User: A lone cysteine sits among the arginines and hydrophobic side chains of a site on the FlgN protein from Desulfitobacterium, the target of a 67-residue minibinder.

Target: MSGLAEEISATKHFLETLNTIEGEWGSWVDELNMIEQETQDLLHEIELTKFDVQRGYRLCKELRETRQRRRKLKEKMEILKTLKEFTESNKQLKISLYKALNTMQRTEEHQGQRMYTPRIRTDITLAERGGAG

Starting binder: LEELFERFAEIMDADDDDDEDDEDLEDELIEIIVALGYEYEKNGGPDDPAVRALGRMARAVMKKLLS

Here is the predicted structure of the unmutated complex.
């Protein structure tokens, strides 16, 4: 196996990560807003229904789950915000990385497809060039 | 069990004075109520005075989160 496949794969995964953050950020904000509305719905249920111990306990279990989902999402977004802001301040970087990745892949492809027809040593047959090491 | 009631009171007393909106303390209050509710389901019945105290605690936490 070519050792360079790892480098190309790492470059692809980084670009995929940047795309995911850009594409999903709005939906993560929307999800936080929905979780906050769910929290308000749960809290206001005590004003709209007769409150007893069993219902209070159940509502607290639902609140626990809702707040855990909110915390998990907020913590993820806090970590990824730095990368999001970096990417937004450096839009040319992503474009340049895509161009570099394409060049890396084409170079690998051309190296594997190199063909030569012998002119003197016609007894030499050139097979498809693999990534042999 | 008694440690959970003491911790609940400790959080409610300190938090009121410092205007602390610490999400971690609010989550700890919720965890205490869930833990006490689980113990009630295991060991007590609906007429137990501890069950009535749990109901008041749950209401207090919810009102605190609304404010």

How do they meet?

Reply: Every structure and outcome here is computed, and nothing is measured. The binder's second helix lays hydrophobic residues around that cysteine, target Cys60, and points acidic ones at target Arg64, Arg67 and Arg70. Its third helix covers target Leu43, Ile46, Phe51 and Val53.

User: Binder Glu26 pairs with target Arg67, and binder Ile30 rests on target Leu63 and Arg64. Does mutating glutamate 26 to threonine and isoleucine 30 to glutamate compromise recognition?

Reply: Yes, predicted recognition is severely compromised, and no reliable complex emerges. Burying a charge against target Leu63 is a plausible cause, though the lost salt bridge may contribute.

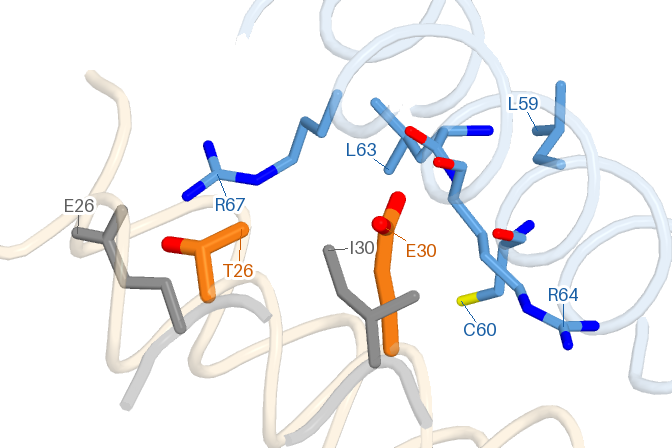
Isoleucine 30 to glutamate and glutamate 26 to threonine, overlaid on the earlier pose, with old side chains gray, new ones orange and target residues, including Leu63, Arg64 and Arg67, blue. In every panel, a dashed line is a polar contact in that particular model; some don't hold up in repeat predictions, and the text doesn't count them.

User: In the binder, loop residue Ala14 has no steady partner, Glu23 pairs with target Arg70 and Lys74, and Gly55 grazes target Phe51 and Val53. True or false: alanine 14 to glutamate, glutamate 23 to aspartate and glycine 55 to arginine make a weaker binder.

Reply: True, it is predicted to be weaker. Its placement becomes uncertain, leaving no contacts to explain why.

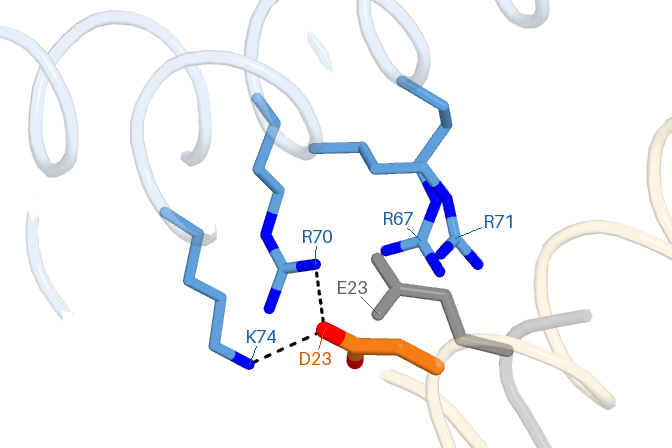
Glutamate 23 to aspartate, beside target Arg67, Arg70, Arg71 and Lys74.

User: Binder Ile30 touches target Leu63 and Arg64, binder Glu31 pairs with that arginine, and binder Tyr38 makes a backbone hydrogen bond to target Tyr57. Hypothetically, would isoleucine 30 to valine, glutamate 31 to arginine and tyrosine 38 to phenylalanine make binding worse or better?

Reply: Worse, by prediction, with no settled binding position. The new arginine may repel target Arg64, although that mutation isn't isolated.

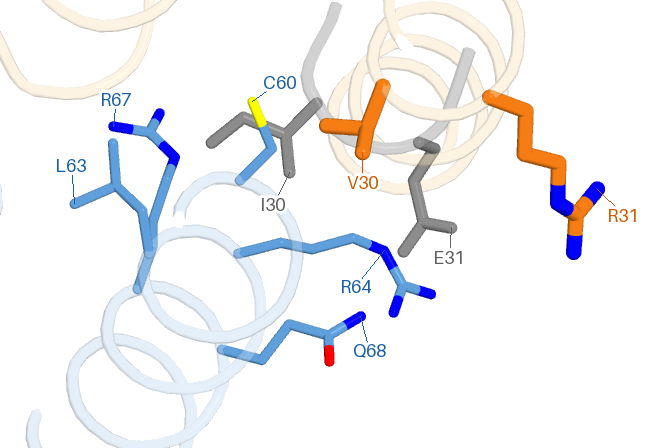
Isoleucine 30 to valine and glutamate 31 to arginine, near target Leu63 and Arg64.

User: Binder Lys63 makes no lasting contact, while binder Leu65 leans on target Leu43. Say what lysine 63 to alanine with leucine 65 to tyrosine does to the interaction.

Reply: It greatly loosens the modelled interaction, and the mutant cannot be placed reliably. Tyrosine may be too bulky for the leucine's spot.

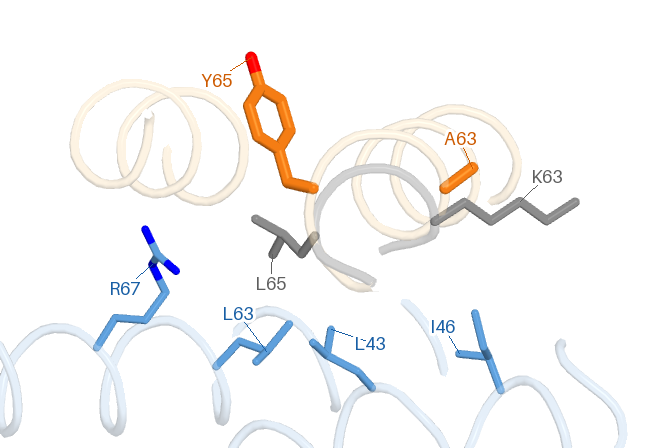
Leucine 65 to tyrosine and lysine 63 to alanine, overlaid on the earlier pose near target Leu43, Ile46 and Leu63.

User: Binder Asp27 pairs with target Arg67, and binder Arg59 lies against target Phe51. Pick the word for binding after aspartate 27 to tyrosine and arginine 59 to tyrosine: stronger or weaker?

Reply: Much weaker, as computed, with no dependable arrangement of the chains. Removing an acid beside the target's arginines probably hurts, and either ring could fit poorly.

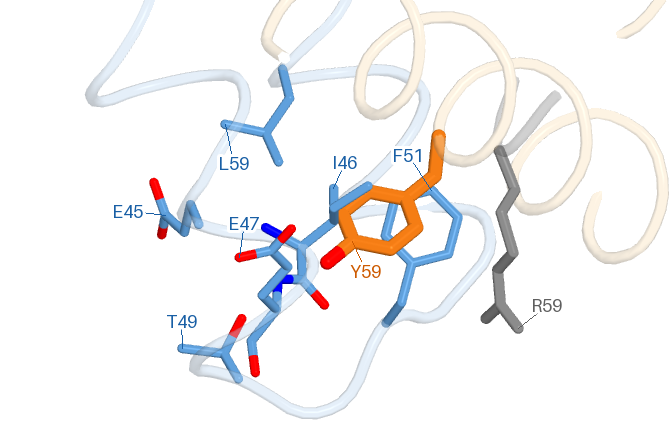
Arginine 59 to tyrosine, overlaid on the earlier pose near target Ile46, Thr49 and Phe51.

User: Binder Ala58, on the third helix, only just reaches target Phe51, Gly56 and Cys60. Does alanine 58 to isoleucine improve binding, or is it a liability?

Reply: It greatly improves predicted binding, and this mutant becomes the running best. Isoleucine settles against all three residues, apparently filling the hollow left where target Gly56 has no side chain. Elsewhere, binder Ile30 gains contact with target Arg67, while binder Met62 leaves target Leu43.

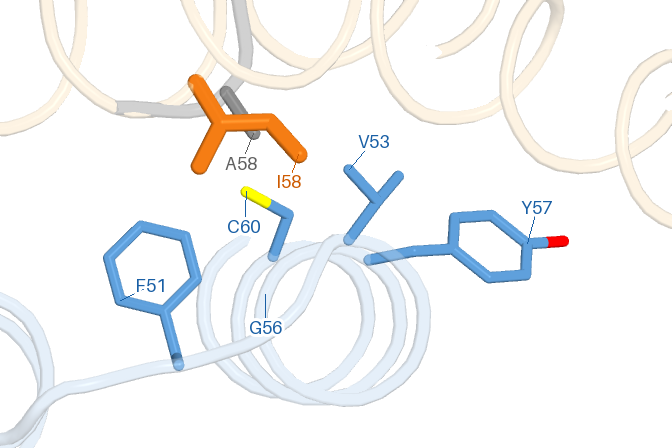
Alanine 58 to isoleucine, facing target Phe51, Gly56 and Cys60.

User: Now the binder's Glu26 pairs with target Arg67, its Val34 meets target Tyr57, Lys61 and Arg64, and its Met62 meets target Ile46, Cys60 and Leu63. Do glutamate 26 to leucine, valine 34 to isoleucine and methionine 62 to serine compromise recognition?

Reply: No, predicted recognition is about the same, so they aren't kept. Binder Leu26 merely brushes target Arg67, but binder Ile34 adds target Cys60, and binder Ser62 hydrogen-bonds to target Glu47 and the backbone of target Leu43. Gains and losses may cancel.

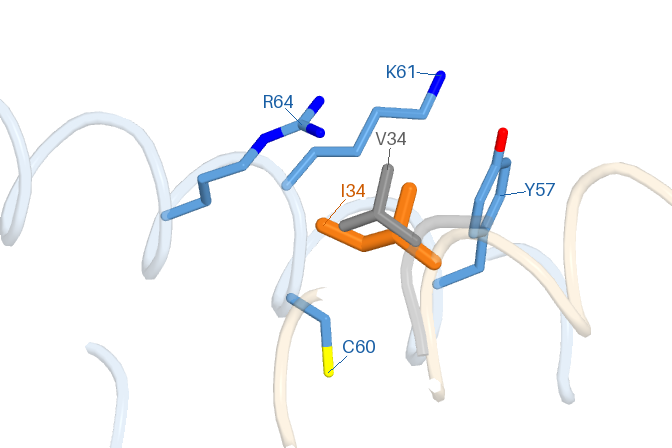
Valine 34 to isoleucine, among target Tyr57, Cys60, Lys61 and Arg64.

User: The binder's Glu2 has no regular partner, its Glu23 pairs with target Arg70 and Lys74, and its Gly55 skims target Val53. True or false: glutamate 2 to arginine, glutamate 23 to aspartate and glycine 55 to glutamate weaken binding.

Reply: False; computed binding barely shifts, and the running best stands. Binder Asp23 keeps both salt bridges and adds target Arg67, binder Glu55 rests on target Val53, and binder Arg2 stays unengaged. Either acid seems acceptable at position 23.

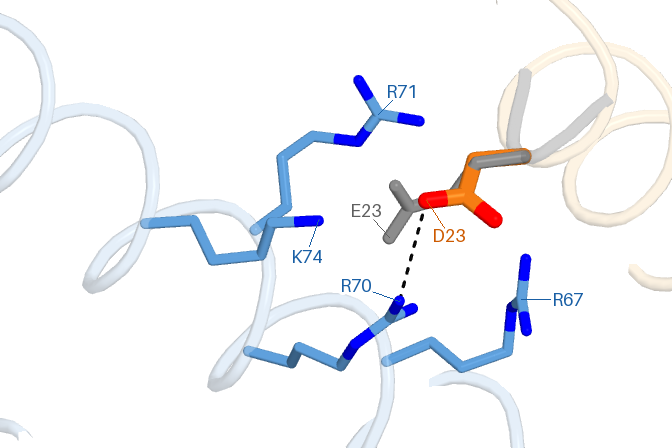
Glutamate 23 to aspartate, with target Arg67, Arg70, Arg71 and Lys74.

User: Binder Met62 touches target Ile46, Cys60 and Leu63. Would methionine 62 to alanine alone make binding worse or better?

Reply: Neither, in the prediction, and it isn't adopted. Alanine retains only target Ile46, whose backbone gains a hydrogen bond from binder Arg59. The long methionine appears dispensable despite its contacts.

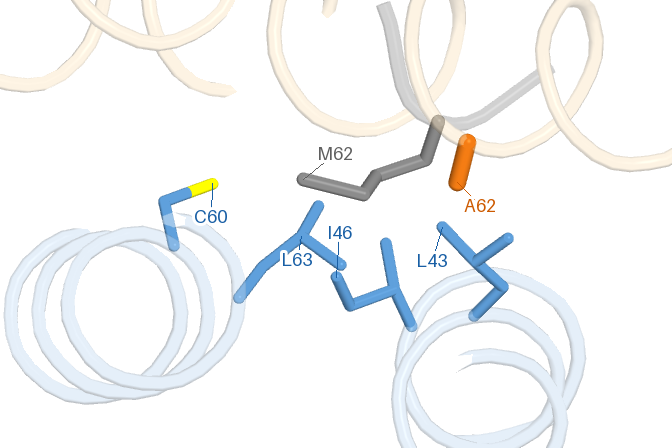
Methionine 62 to alanine, near target Leu43, Ile46, Cys60 and Leu63.

User: The binder's Asp27 pairs with target Arg67 and Arg71, its Glu31 pairs with target Arg64, and its Ile58 contacts target Phe51, Gly56 and Cys60. Say what aspartate 27 to alanine, glutamate 31 to lysine and isoleucine 58 to alanine do.

Reply: They sharply loosen the predicted interaction, leaving no trustworthy complex. Alanine at 58 undoes the earlier gain, and losing both acids probably compounds that.

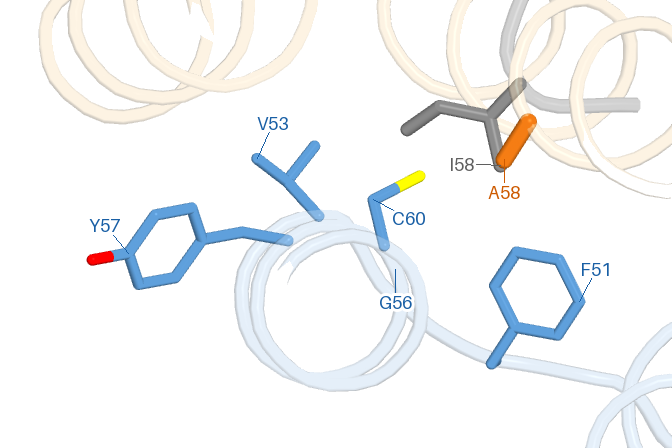
Isoleucine 58 to alanine, opposite target Phe51, Gly56 and Cys60.

User: Binder Asp27 bridges target Arg67 and Arg71, and binder Val51 sits on target Val53. With aspartate 27 to serine and valine 51 to alanine, is binding stronger or weaker?

Reply: Weaker, as modelled. Serine offers only a hydrogen bond to target Arg67, alanine hardly reaches target Val53, and binder Arg59 slips off target Phe51. Both lost charge pairing and thinner packing could matter.

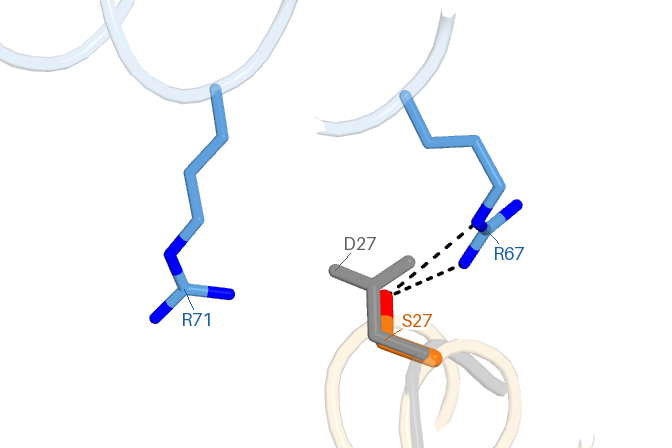
Aspartate 27 to serine, beside target Arg67 and Arg71.

User: Binder Ile33 covers target Cys60, and binder Arg59 lies along target Phe51. Does isoleucine 33 to threonine with arginine 59 to asparagine improve binding, or is it a liability?

Reply: It's a large predicted liability. Threonine scarcely meets the cysteine, and asparagine has no steady contact. The shorter side chains seem to leave hydrophobic surface uncovered, even though binder Val34 now reaches target Cys60.

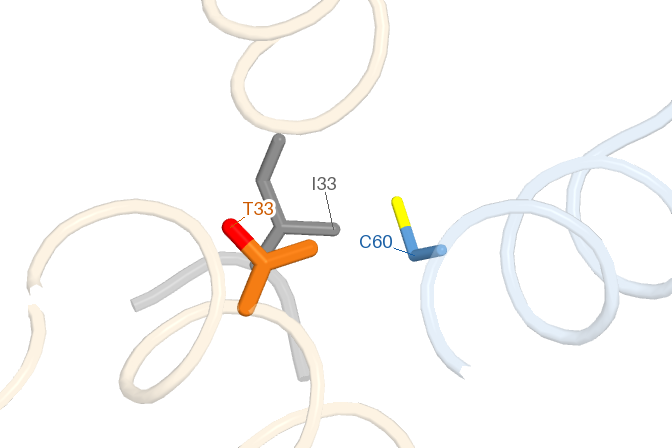
Isoleucine 33 to threonine, next to target Cys60.

User: Binder Glu23 pairs with target Arg70 and Lys74, while binder Leu66 touches target Leu43, His44 and Glu47. Do glutamate 23 to tryptophan and leucine 66 to tyrosine compromise recognition?

Reply: Yes, recognition is expected to suffer. Tyrosine keeps the leucine's contacts and hydrogen-bonds to target His44 and Glu47, but tryptophan has only a backbone hydrogen bond to target Arg67. The lost salt bridges may outweigh the additions.

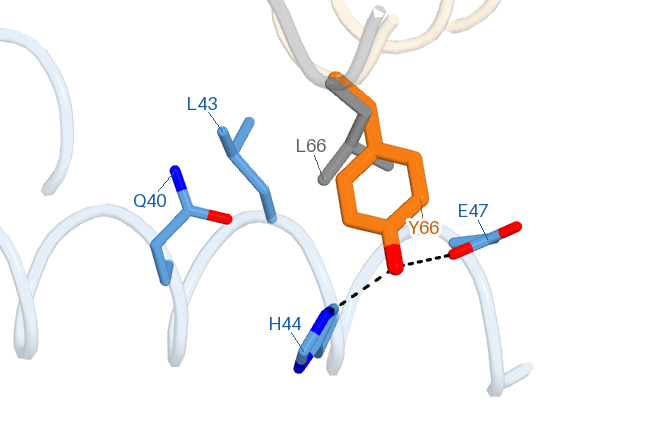
Leucine 66 to tyrosine, near target Leu43, His44 and Glu47.

User: Binder Leu65 rests on target Leu43. True or false: leucine 65 to tyrosine alone makes a weaker binder.

Reply: True, predicted binding is far weaker. Tyrosine still touches target Leu43 and reaches target Arg67, which loses contact with binder Ile30. The ring may disturb packing around that arginine, and could account for the earlier loss when paired with lysine 63 to alanine.

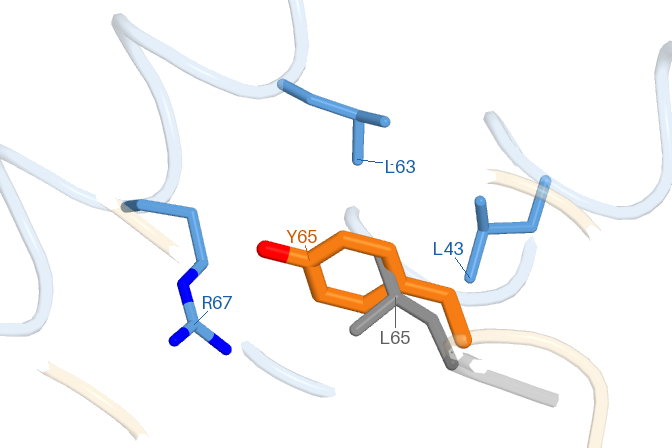
Leucine 65 to tyrosine, with target Leu43, Leu63 and Arg67.

User: Binder Leu54 meets target Val53, and binder Leu65 meets target Leu43. Hypothetically, would leucine 54 to phenylalanine and leucine 65 to phenylalanine make binding worse or better?

Reply: Worse, the prediction says. Both rings keep those partners while nearby packing shifts, so the contacts give no clear explanation. Given the tyrosine result, an aromatic at 65 is the likelier cause.

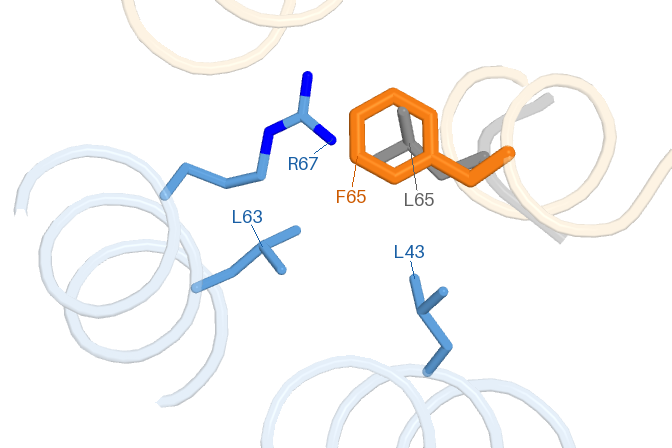
Leucine 65 to phenylalanine, with target Leu43, Leu63 and Arg67.

User: The binder's Glu23 pairs with target Arg70 and Lys74, its Ile33 covers target Cys60, and its Val34 contacts target Tyr57, Lys61 and Arg64. Say what glutamate 23 to threonine, isoleucine 33 to valine and valine 34 to tyrosine do.

Reply: They loosen the computed interaction drastically, and no convincing placement remains. Lost charge, reduced cover of the cysteine and crowding by tyrosine are all possible causes.

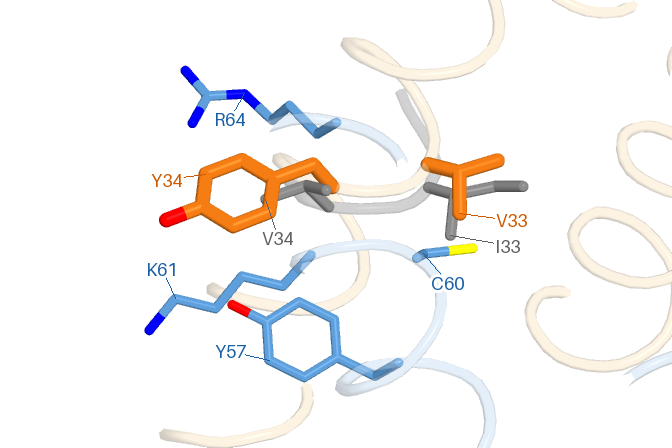
Valine 34 to tyrosine and isoleucine 33 to valine, near target Tyr57, Cys60, Lys61 and Arg64.

User: Binder Val34 has those same partners, and target Val53 is touched by binder Leu54 and faintly by binder Gly55. With valine 34 to isoleucine, leucine 54 to phenylalanine and glycine 55 to arginine, is binding stronger or weaker?

Reply: Stronger, by prediction, and all three enter the running best. Binder Ile34 adds target Cys60, binder Phe54 stays on target Val53, and binder Arg55 lies against target Phe51 and hydrogen-bonds to its backbone. Binder Arg59 gives up that phenylalanine, and binder Leu65 leaves target Leu43. Better coverage of the cysteine and the target's loop may explain the gain, but no mutation earns sole credit.

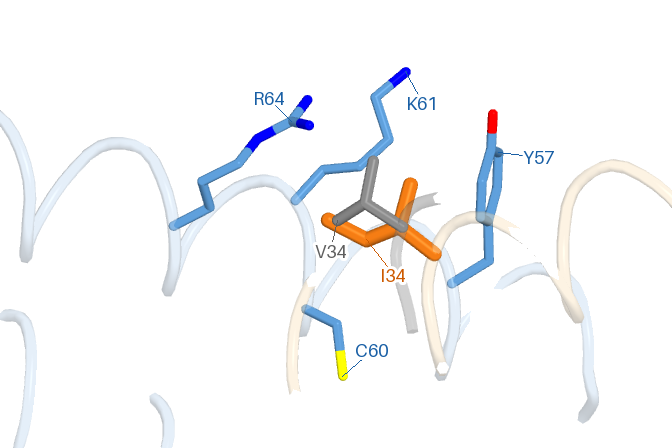
Valine 34 to isoleucine, facing target Tyr57, Cys60, Lys61 and Arg64.

User: Binder Asp27 pairs with target Arg67 and Arg71, and binder Phe54 covers target Val53. Does aspartate 27 to glutamine with phenylalanine 54 to proline improve binding, or is it a liability?

Reply: It's a severe liability in the model. Glutamine trades the salt bridges for a hydrogen bond to target Arg67. Proline just grazes target Val53, which also loses binder Pro46 and Val51, perhaps because a proline at 54 distorts the helix.

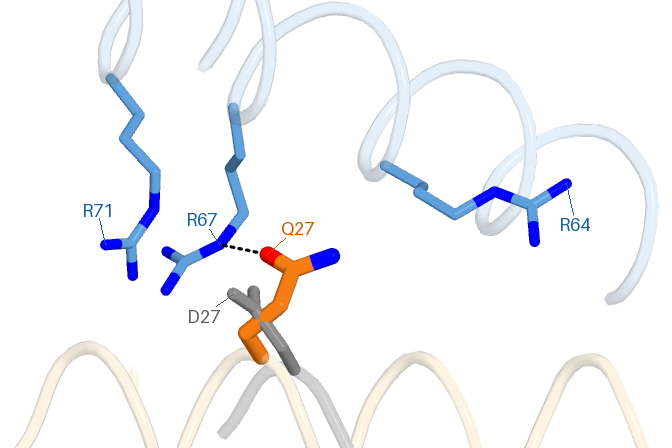
Aspartate 27 to glutamine, beside target Arg64, Arg67 and Arg71.

User: Binder Glu41 brushes target Gln54, and binder Met62 now contacts target Leu43, Ile46 and Glu47. Do glutamate 41 to leucine and methionine 62 to alanine compromise recognition?

Reply: No, predicted recognition improves, and both are kept. Leucine nestles against target Val53, Gln54 and Tyr57, alanine retains target Ile46, and binder Leu65 regains target Leu43. Since alanine at 62 is neutral by itself in an earlier background, the leucine's packing probably supplies the gain.

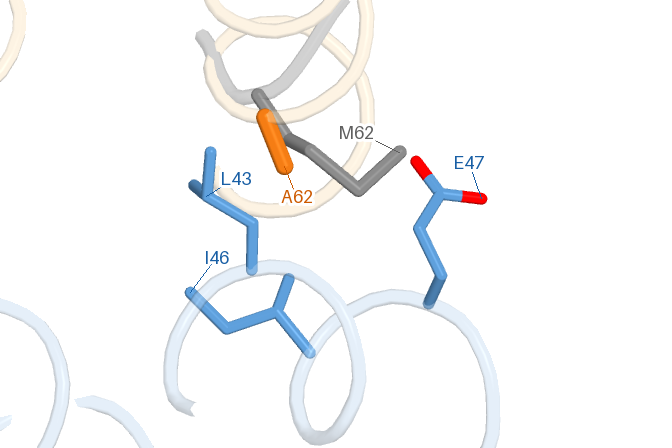
Methionine 62 to alanine, near target Leu43, Ile46 and Glu47.

User: Which design is best overall?

Reply: This one: LEELFERFAEIMDADDDDDEDDEDLEDELIEIIIALGYEYLKNGGPDDPAVRAFRRMIRAVAKKLLS

It carries valine 34 to isoleucine, glutamate 41 to leucine, leucine 54 to phenylalanine, glycine 55 to arginine, alanine 58 to isoleucine and methionine 62 to alanine. It is predicted to bind far better than the starting binder, with a confidently modelled interface.

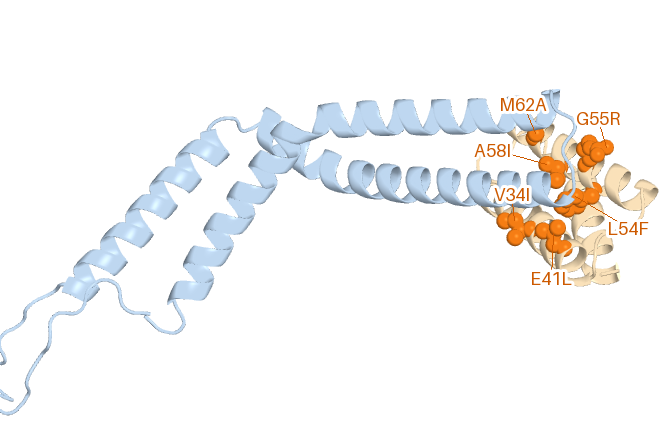
The final complex, with the target pale blue, the binder pale orange and side chains that differ from the start as orange spheres.

User: What does this target want from a binder?

Reply: The predictions favor a hydrophobic center, most clearly isoleucine at binder position 58 against target Phe51, Gly56 and Cys60. Around it they favor isoleucines at binder positions 30, 33 and 34, and nonpolar side chains at 41, 51 and 54 around target Val53. Binder arginines at 55 and 59 suit the target's loop, offering both packing and hydrogen bonds to its backbone.

They also favor acids at binder positions 23, 27 and 31, facing the target's arginines, though that evidence comes from combined mutations. Position 62 can be small, while 65 does best as leucine. They argue against aromatics at 65 and, less directly, against charge at 30, positive charge at 31, smaller residues at 33 and proline at 54.